A nanobody against a Legionella Single Cache domain

A lysine on a loop, with a tyrosine two positions along, marked this site on the Single Cache domain-containing protein of Legionella israelensis. Acidic side chains of the starting nanobody gathered around it, while CDR2 extended over the neighboring surface. The structures were models, and every effect on binding described here came from a calculated assessment of the interface rather than an experiment.

Target: MITNPLNKILFLILAVSFCLNAYGFDEETIKNSQLAVKMADNAISYYNQHGFKKTVAKINNNEPPFKVNEYTYTTLMNDHGIMLAHPAKPYLRNINLLKFYHTDPQGKKFIEKILYVAKKGGKWVHYHYRKPESKNHRKTHPKYIHPRILYIKPIPGTHLFFTVGFLTTAIH

Starting nanobody, numbered sequentially rather than by an antibody scheme: QVQLQESGGGLVQAGGSLRLSCAVSGITFSLADLYWYRQAPGKQRELVAIIEDDGMISYADSAKGRFTISRDNTKNTVYLQMDNLKPEDTAVYYCNAGRRGDEYWGQGTQVTVSS

Computed backbone of the complex, before any changes:
């Protein structure tokens, strides 16, 4: 009897979605997390096909495949902490982020964590938005804005990596 | 209509403190980068501090160690706490918000530091 591979894929998708909901992530956050992985893979393919200059230009112009909604975006960095392309923050382009944020030790440590994760082959980085945490604050309260999540994807054979960032609306 | 309204300026003696506030409406505040600039008479406008949508901060050298930028997304307000004020800090202070490549400016608030 031939097993139905679509049913196995559907079960896996549902199981991942259930686990993320148990951590307090809403459906939009789960969708954007799955999308970030796809975007990173498309970014690698684009870079391999078109090279550095075209990739930088497309990211800076906030064009597909590097932009899919207002909560997600793609950047390009090198392993020394230089922001090589950014769709929304032109003041960071070609800037060493360790130097730019040196007056913010917490922010500098976050940049160092990004570089460490990129060196280890990528995956997820969670970073904390500076907010007061109330013991009685409701998790789903509309005004309770939470930290960003980054997906880090090194470009094989280079000193470069993509970051795919998104804002979550429900974070513990 | 995007509106930025600064407050909290005034006259203070050297060594004193002031807290500037900027209330922002008409944009999604939690996704905006917030800036403080200042302009002294006869000088160019200069960046004092930035706090980004994710809470990352950068200060100008002149502000480092004395000024603290913060934001409260529940009140759509960005603050500049200014401590150990000097006469050189006398300027009009402007709030600025950046979102999707657009910039929005407040009208400014006067800070005067007397010796």
């Amino acid at each position: 009897m031939i097993t139905n591979p679509l049913n196995k894929i559907l079960f896996l998708i549902l199981a991942v979605s259930f686990c993320l909901n148990a951590y307090g992530f809403d459906e939009e956050t789960i969708k954007n997390s799955q999308l970030a992985v796809k975007m990173a893979d498309n970014a690698i393919s684009y870079y391999n096909q078109h090279g550095f200059k075209k990739t930088v230009a497309k990211i800076n112009n906030n064009e597909p495949p590097f932009k899919v909604n207002e909560y997600t975006y793609t950047t390009l960095m090198n392993d020394h902490g230089i922001m090589l392309a950014h769709p929304a923050k032109p003041y960071l382009r070609n800037i060493n982020l360790l130097k730019f944020y040196h007056t913010d030790p917490q922010g500098k440590k976050f940049i160092e964590k990004i570089l460490y994760v990129a060196k280890k082959g990528g995956k997820w980085v969670h970073y904390h938005y500076r907010k007061p945490e109330s013991k009685n604050h409701r998790k789903t309260h509309p005004k309770y804005i939470h930290p960003r999540i980054l997906y880090i994807k090194p470009i094989p054979g280079t000193h470069l990596f993509f970051t795919v960032g998104f804002l979550t609306t429900a974070i513990h | 209509q995007v509106q930025l309204q600064e407050s909290g300026g005034g006259l203070v003696q050297a060594g004193g403190s002031l807290r500037l506030s900027c209330a922002v409406s008409g944009i999604t505040f939690s996704l905006a980068d917030l800036y403080w600039y200042r302009q002294a008479p006869g000088k160019q406008r200069e960046l004092v501090a930035i706090i980004e949508d994710d809470g990352m901060i950068s200060y100008a050298d002149s502000a480092k160690g004395r000024f603290t930028i913060s934001r409260d997304n529940t009140k759509n307000t960005v603050y500049l706490q200014m401590d150990n004020l000097k006469p050189e800090d006398t300027a009009v202070y402007y709030c600025n918000a950046g979102r999707r490549g657009d910039e929005y400016w407040g009208q400014g608030t006067q800070v005067t530091v007397s010796s």

The first candidate carried E52N in CDR2, and predicted affinity decreased sharply. The binder's E52 had formed a salt bridge with that lysine, the target's K89, and hydrogen bonds with its Y91 and Y101. The variant could not be placed with confidence. Asparagine is shorter and uncharged, so it probably could not span the same partners. The starting design remained the current lead.

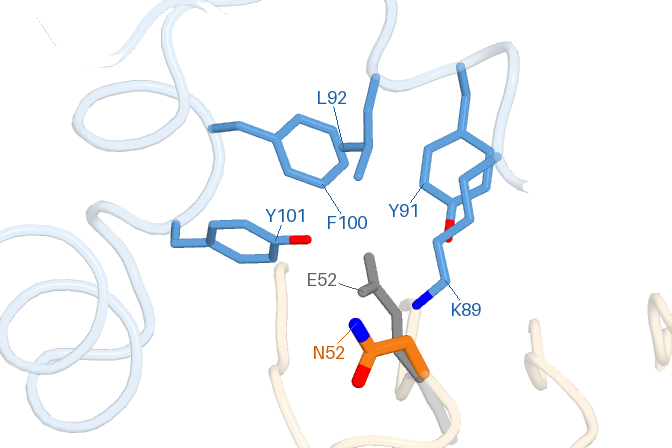
E52N laid onto the earlier pose, with the old side chain in gray, the new one in orange, and the target's K89, Y91 and Y101 in blue. Dashes in these pictures mark polar contacts in a single prediction; the text follows the consensus of the predictions, so the two can differ.

The next candidate combined G55M in CDR2 with R100Y in CDR3 and scored above the starting design. The binder's G55 had offered a backbone hydrogen bond to the target's R130, whereas methionine lay against the target's Y129. The binder's R100 had only grazed the target's E70. Tyrosine there packed against N62, P87 and A88, hydrogen-bonded to K67, and paired its backbone with that of A88. Both substitutions added packing, so this comparison could not divide the credit. Both were carried forward.

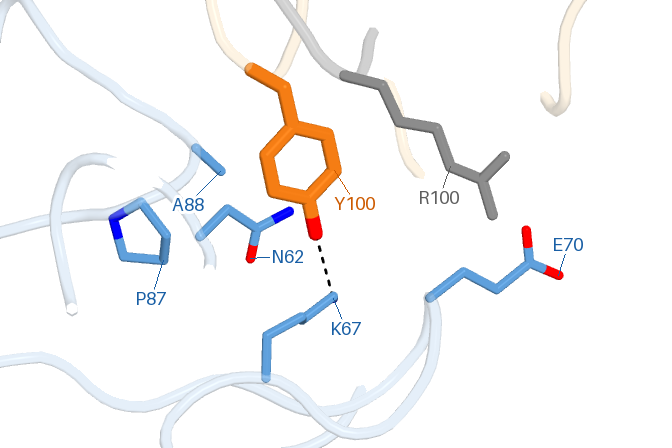
R100Y beside the target's N62, K67, E70, P87 and A88.

E52N was tried again on this new background and was predicted to be strongly deleterious. Glutamate had still been engaging the target's K89, Y91 and Y101, and asparagine again left no reliable pose. The added packing elsewhere apparently could not compensate, and E52 stayed.

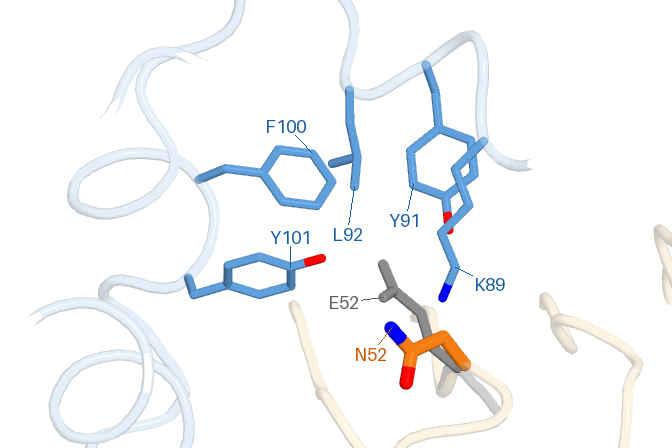
E52N laid onto the earlier pose, near the target's K89, Y91 and Y101.

With L31F in CDR1, predicted affinity increased. In the current lead, leucine had touched only the target's L167. Phenylalanine kept that contact and also reached Y71, T168 and T169. A broad ring seemed to cover this partly hydrophobic patch more fully than leucine did, and the candidate became the current lead.

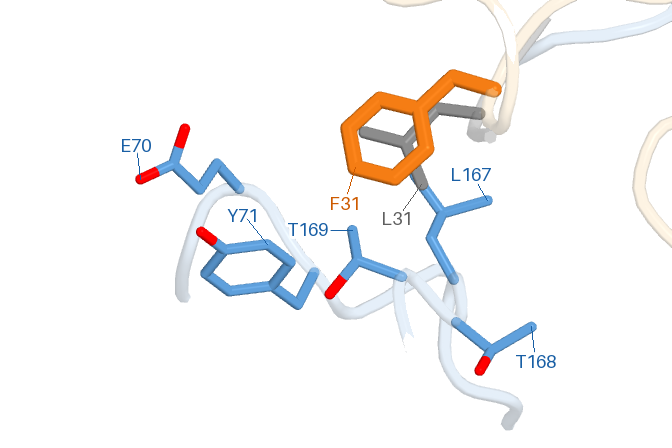
L31F beside the target's Y71, L167, T168 and T169.

D54F, in CDR2, scored far below the current lead. The binder's aspartate had made only glancing contact with the target's K89, Y127, Y129 and R148, yet the phenylalanine variant had no dependable pose. Those light contacts did not explain so large a loss, although a small acid may suit the nearby positive charges better than a bulky ring. D54 was retained.

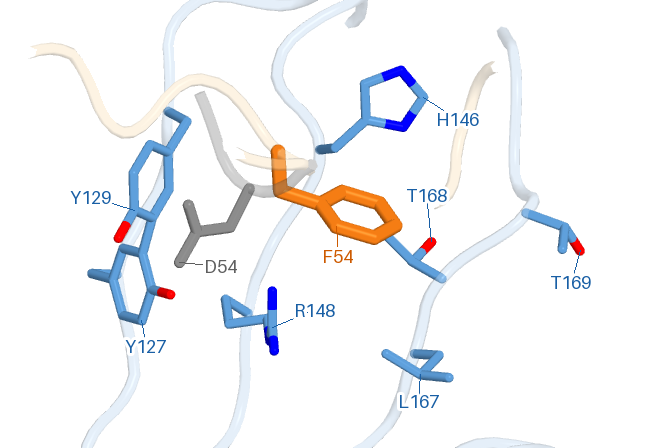
D54F laid onto the earlier pose, near the target's Y127, Y129 and R148.

Together, D33N and Y35V in CDR1 were predicted to be deleterious. Asparagine preserved the hydrogen bond from the binder's D33 to the target's Y91 but gave up the salt bridge to K89, while valine still touched Y91 as tyrosine had. The binder shifted, bringing its L47 against the target's Y91 and F100 and its R99 into a salt bridge with E70. Meanwhile its F31 left the target's Y71 and L167, and its E52 stopped packing against K89. The missing charge was a plausible cause, but neither substitution was tested alone, and neither was kept.

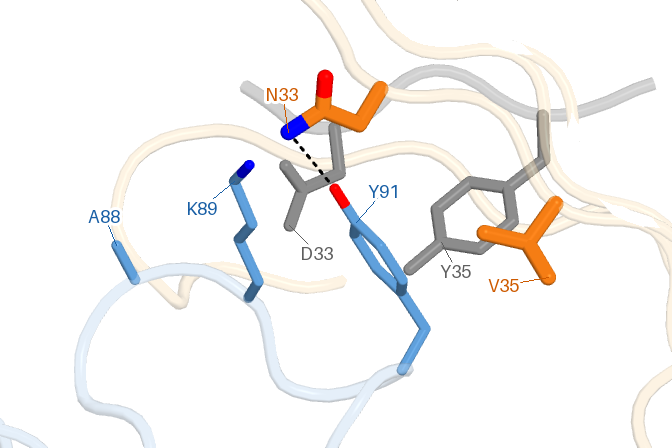
D33N and Y35V beside the target's A88, K89 and Y91.

R99V in CDR3 brought a large decrease in predicted affinity. The binder's arginine had only brushed the target's A88 in the current lead, so the contacts offered little explanation for why valine left the placement uncertain. Arginine might have supported the shape of the loop or favored the nearby acidic E70 of the target, with which it had paired in the starting design. It was retained.

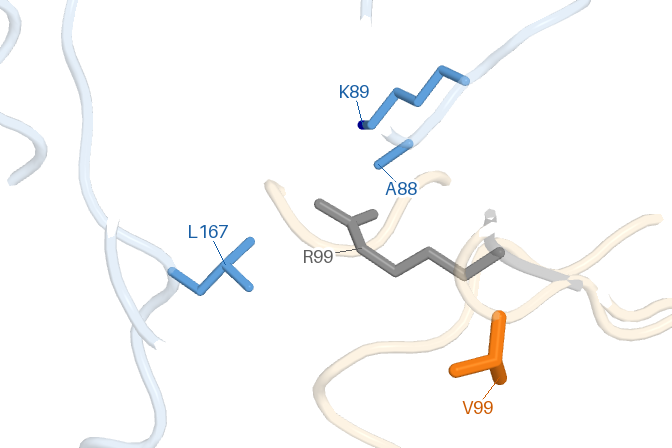
R99V laid onto the earlier pose, near the target's A88, K89 and L167.

Returning the binder's position 55 to glycine, M55G, was predicted to be severely damaging. It removed the side chain resting on the target's Y129, and no convincing pose emerged. This suggested that methionine had contributed to the earlier paired gain. The starting design had adopted a pose with glycine here, however, so the size of the effect probably depended on the background. Methionine stayed.

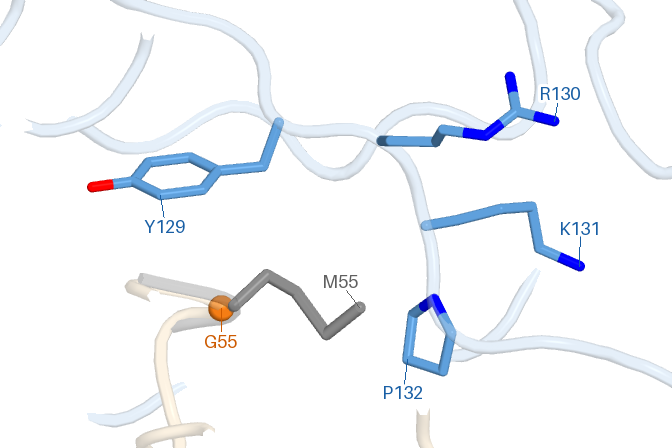
M55G laid onto the earlier pose, near the target's Y129 and R130.

At the same position, M55F scored far above the current lead and replaced it. Phenylalanine maintained the packing on the target's Y129 and extended it to I171. Its neighbors in the binder also settled in: D53 gained a salt bridge to the target's R148 and contact with L167, and D54 met P147. The binder's E52 lost its salt bridge to K89, so that particular bond was apparently dispensable. The progression from glycine through methionine to phenylalanine suggested that this surface rewarded hydrophobic coverage, perhaps with a rigid ring helping to seat the loop.

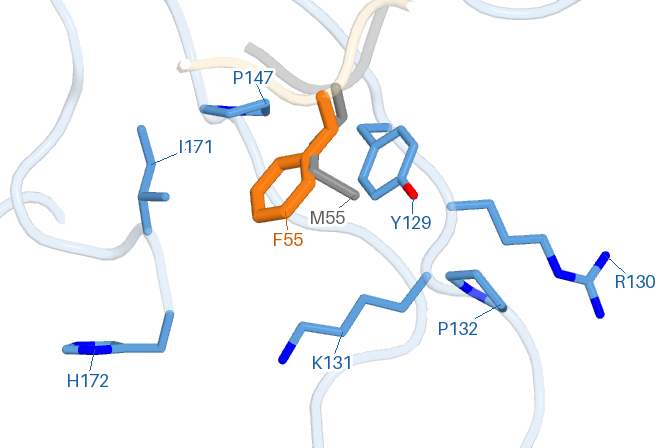
M55F beside the target's Y129, P147 and I171.

The CDR2 pair D54L and S58Y lowered predicted affinity greatly. Leucine packed against the target's F110, Y127 and R148, but surrendered the aspartate's salt bridge to R148 and its contact with P147. Tyrosine still touched the target's F100 but lacked the serine's hydrogen bond to that residue's backbone. Elsewhere the binder's F31 picked up contacts, while its I50, D53 and M56 lost some. Trading polar bonds for bulk seemed a poor exchange, consistent with D54F, though either substitution could have been responsible. Both were discarded.

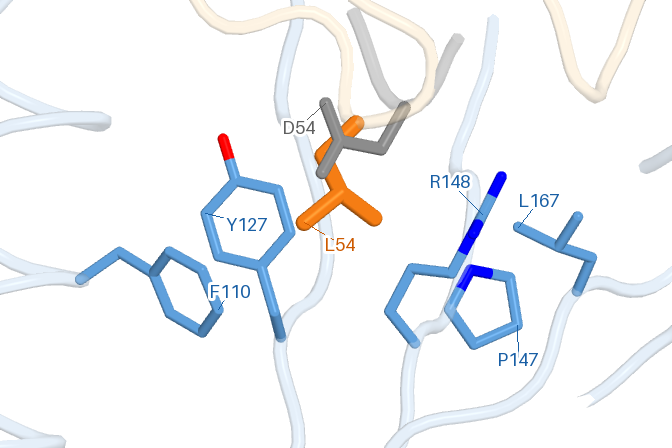
D54L beside the target's F110, Y127, P147 and R148.

F31V was predicted to be highly deleterious. The binder's phenylalanine had rested on the target's Y71 and L167, whereas valine merely skimmed T168 and T169. The pose moved, restoring the salt bridge from the binder's E52 to K89 but breaking the one from D53 to R148, along with packing by D53 and D54. Valine was probably too short for this patch, in keeping with the earlier preference for phenylalanine over leucine. F31 remained.

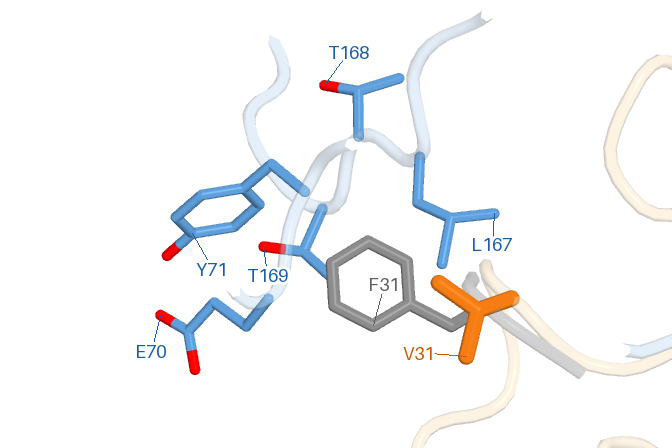
F31V beside the target's Y71, L167, T168 and T169.

The candidate bearing I57Y in CDR2 fell far below the current lead. Tyrosine kept the isoleucine's packing and backbone hydrogen bond with the target's D104, and even added contact with T103. But the binder shifted, and its D53 and D54 lost interactions with the target's R148, L167 and P147. Accommodating the larger ring may have pulled the rest of the loop out of place, so isoleucine was kept.

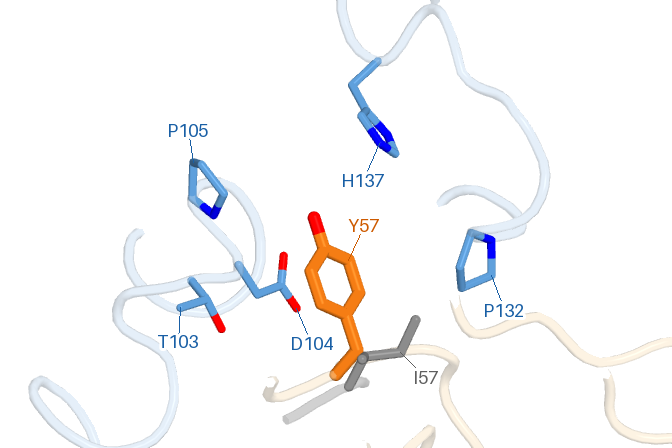
I57Y beside the target's T103 and D104.

Predicted affinity decreased steeply with R99L. In the current lead, the binder's arginine donated a hydrogen bond to the backbone of the target's E70, while sitting close to the like-charged K89. Leucine would have removed both the repulsion and the hydrogen bond, and its pose could not be resolved. Taken with R99V, this suggested that a long, polar side chain suited the position better than a branched aliphatic one. R99 stayed.

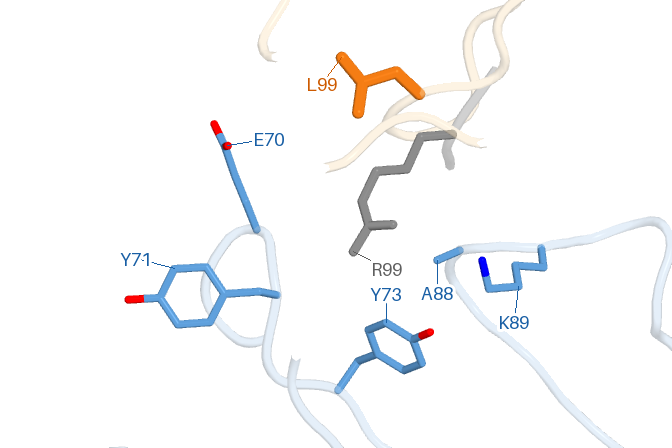
R99L laid onto the earlier pose, near the target's E70 and K89.

Combining F31L with Y100G was predicted to be very damaging. Leucine barely reached the target's Y71 and L167. Glycine lost the tyrosine's packing on N62, P87 and A88, and the backbone hydrogen bond to A88 disappeared too. As the pose shifted, the binder's F55 left the target's I171 and its N73 left H172. Leucine had already scored below phenylalanine at position 31, so the cost of removing the tyrosine could not be separated out. Both rings were retained.

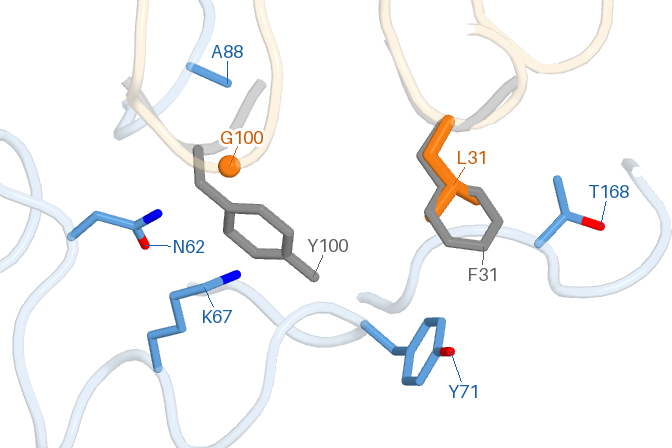
F31L and Y100G, with the old binder laid onto the new pose, near the target's N62, Y71 and A88.

S58G with Y59L, both in CDR2, scored well below the current lead, by a large margin. The binder's serine had hydrogen-bonded to the backbone of the target's F100, and its tyrosine had packed on T103 while bonding to it through the main chain. No trustworthy pose was found for the variant. Glycine lacks the hydroxyl and adds flexibility, and leucine offers less flat surface, so either might have loosened this stretch. Neither was carried forward.

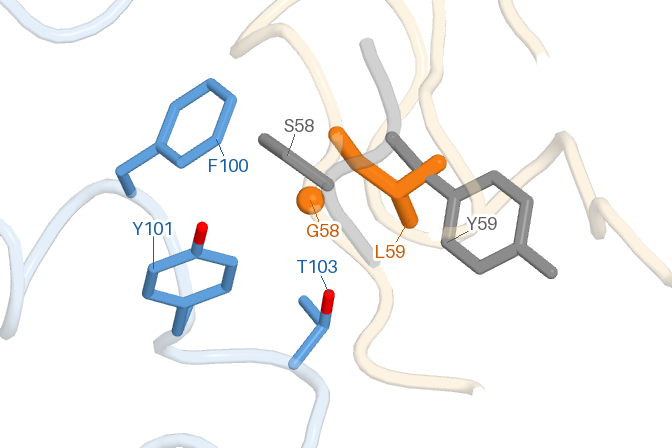
S58G and Y59L near the target's F100, Y101 and T103.

D53L in CDR2 was predicted to be strongly deleterious. The binder's aspartate had formed salt bridges with both K89 and R148 of the target while touching L167. With leucine, the placement became uncertain. A hydrocarbon side chain might suit L167, but it would probably leave the positive charges without their shared partner. D53 was kept.

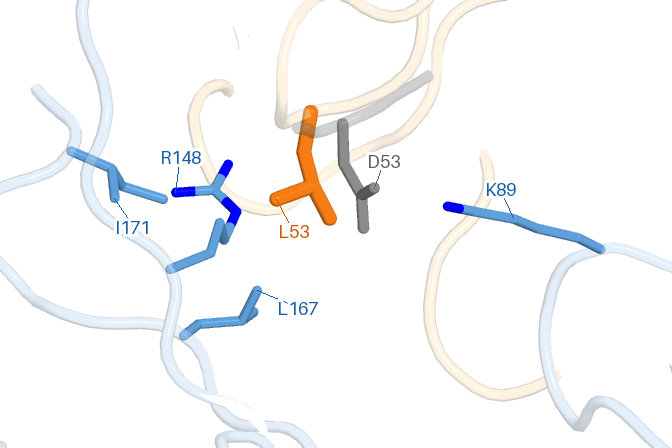
D53L near the target's K89, R148 and L167.

For Y35H in CDR1, predicted affinity decreased greatly. Histidine packed against the target's Y91 just as tyrosine had, so the local contact did not account for the loss. The pose shifted, and although the binder's E52 regained its salt bridge to K89, its D53, D54 and F55 lost packing on the target's L167, P147 and I171, respectively. Tyrosine may have helped set the angle of approach, and it was retained.

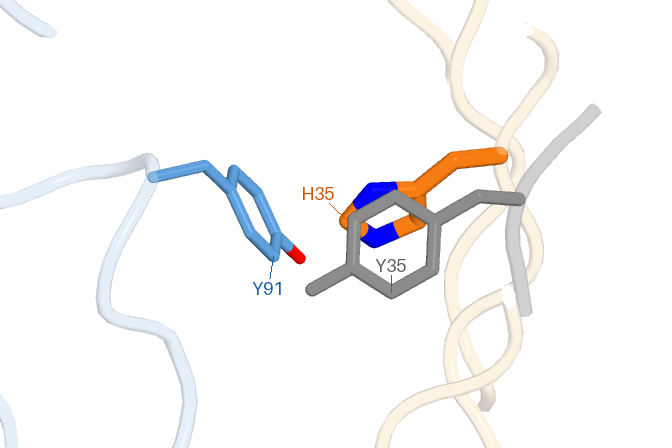
Y35H beside the target's Y91.

The best design overall was therefore the M55F candidate, which differed from the start by L31F, G55F and R100Y. It scored far above the starting nanobody, with a confidently modelled interface.

Final nanobody: QVQLQESGGGLVQAGGSLRLSCAVSGITFSFADLYWYRQAPGKQRELVAIIEDDFMISYADSAKGRFTISRDNTKNTVYLQMDNLKPEDTAVYYCNAGRYGDEYWGQGTQVTVSS

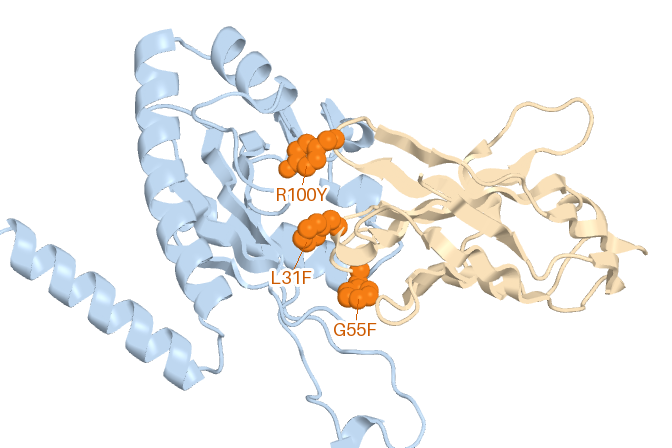
The final complex, with the target in pale blue, the binder in pale orange, and side chains that differ from the start as orange spheres.

For this target, the predictions favored an acidic center bordered by aromatic packing. At the center, the binder's D33 and D53 paired with the target's K89, its D53 and D54 paired with R148, and its E52 hydrogen-bonded to Y91 and Y101. Around them, the models preferred phenylalanine at binder position 31 against the target's Y71 and L167, and at position 55 against Y129 and I171. The binder's Y100 fitted against the target's N62, P87 and A88, although its contribution was never isolated. Its M56 lay among the target's Y101, F110 and I111 and was never varied.

The predictions also favored keeping the binder's Y35 and R99, and the stretch from I57 to Y59 that hydrogen-bonded along the target's F100, T103 and D104. They argued against neutralizing the acids, shrinking the aromatic side chains, placing a branched aliphatic residue at binder position 99, or adding a ring at 54 or 57. Extra bulk appeared worthwhile where it covered more of the target while leaving CDR2 seated against it.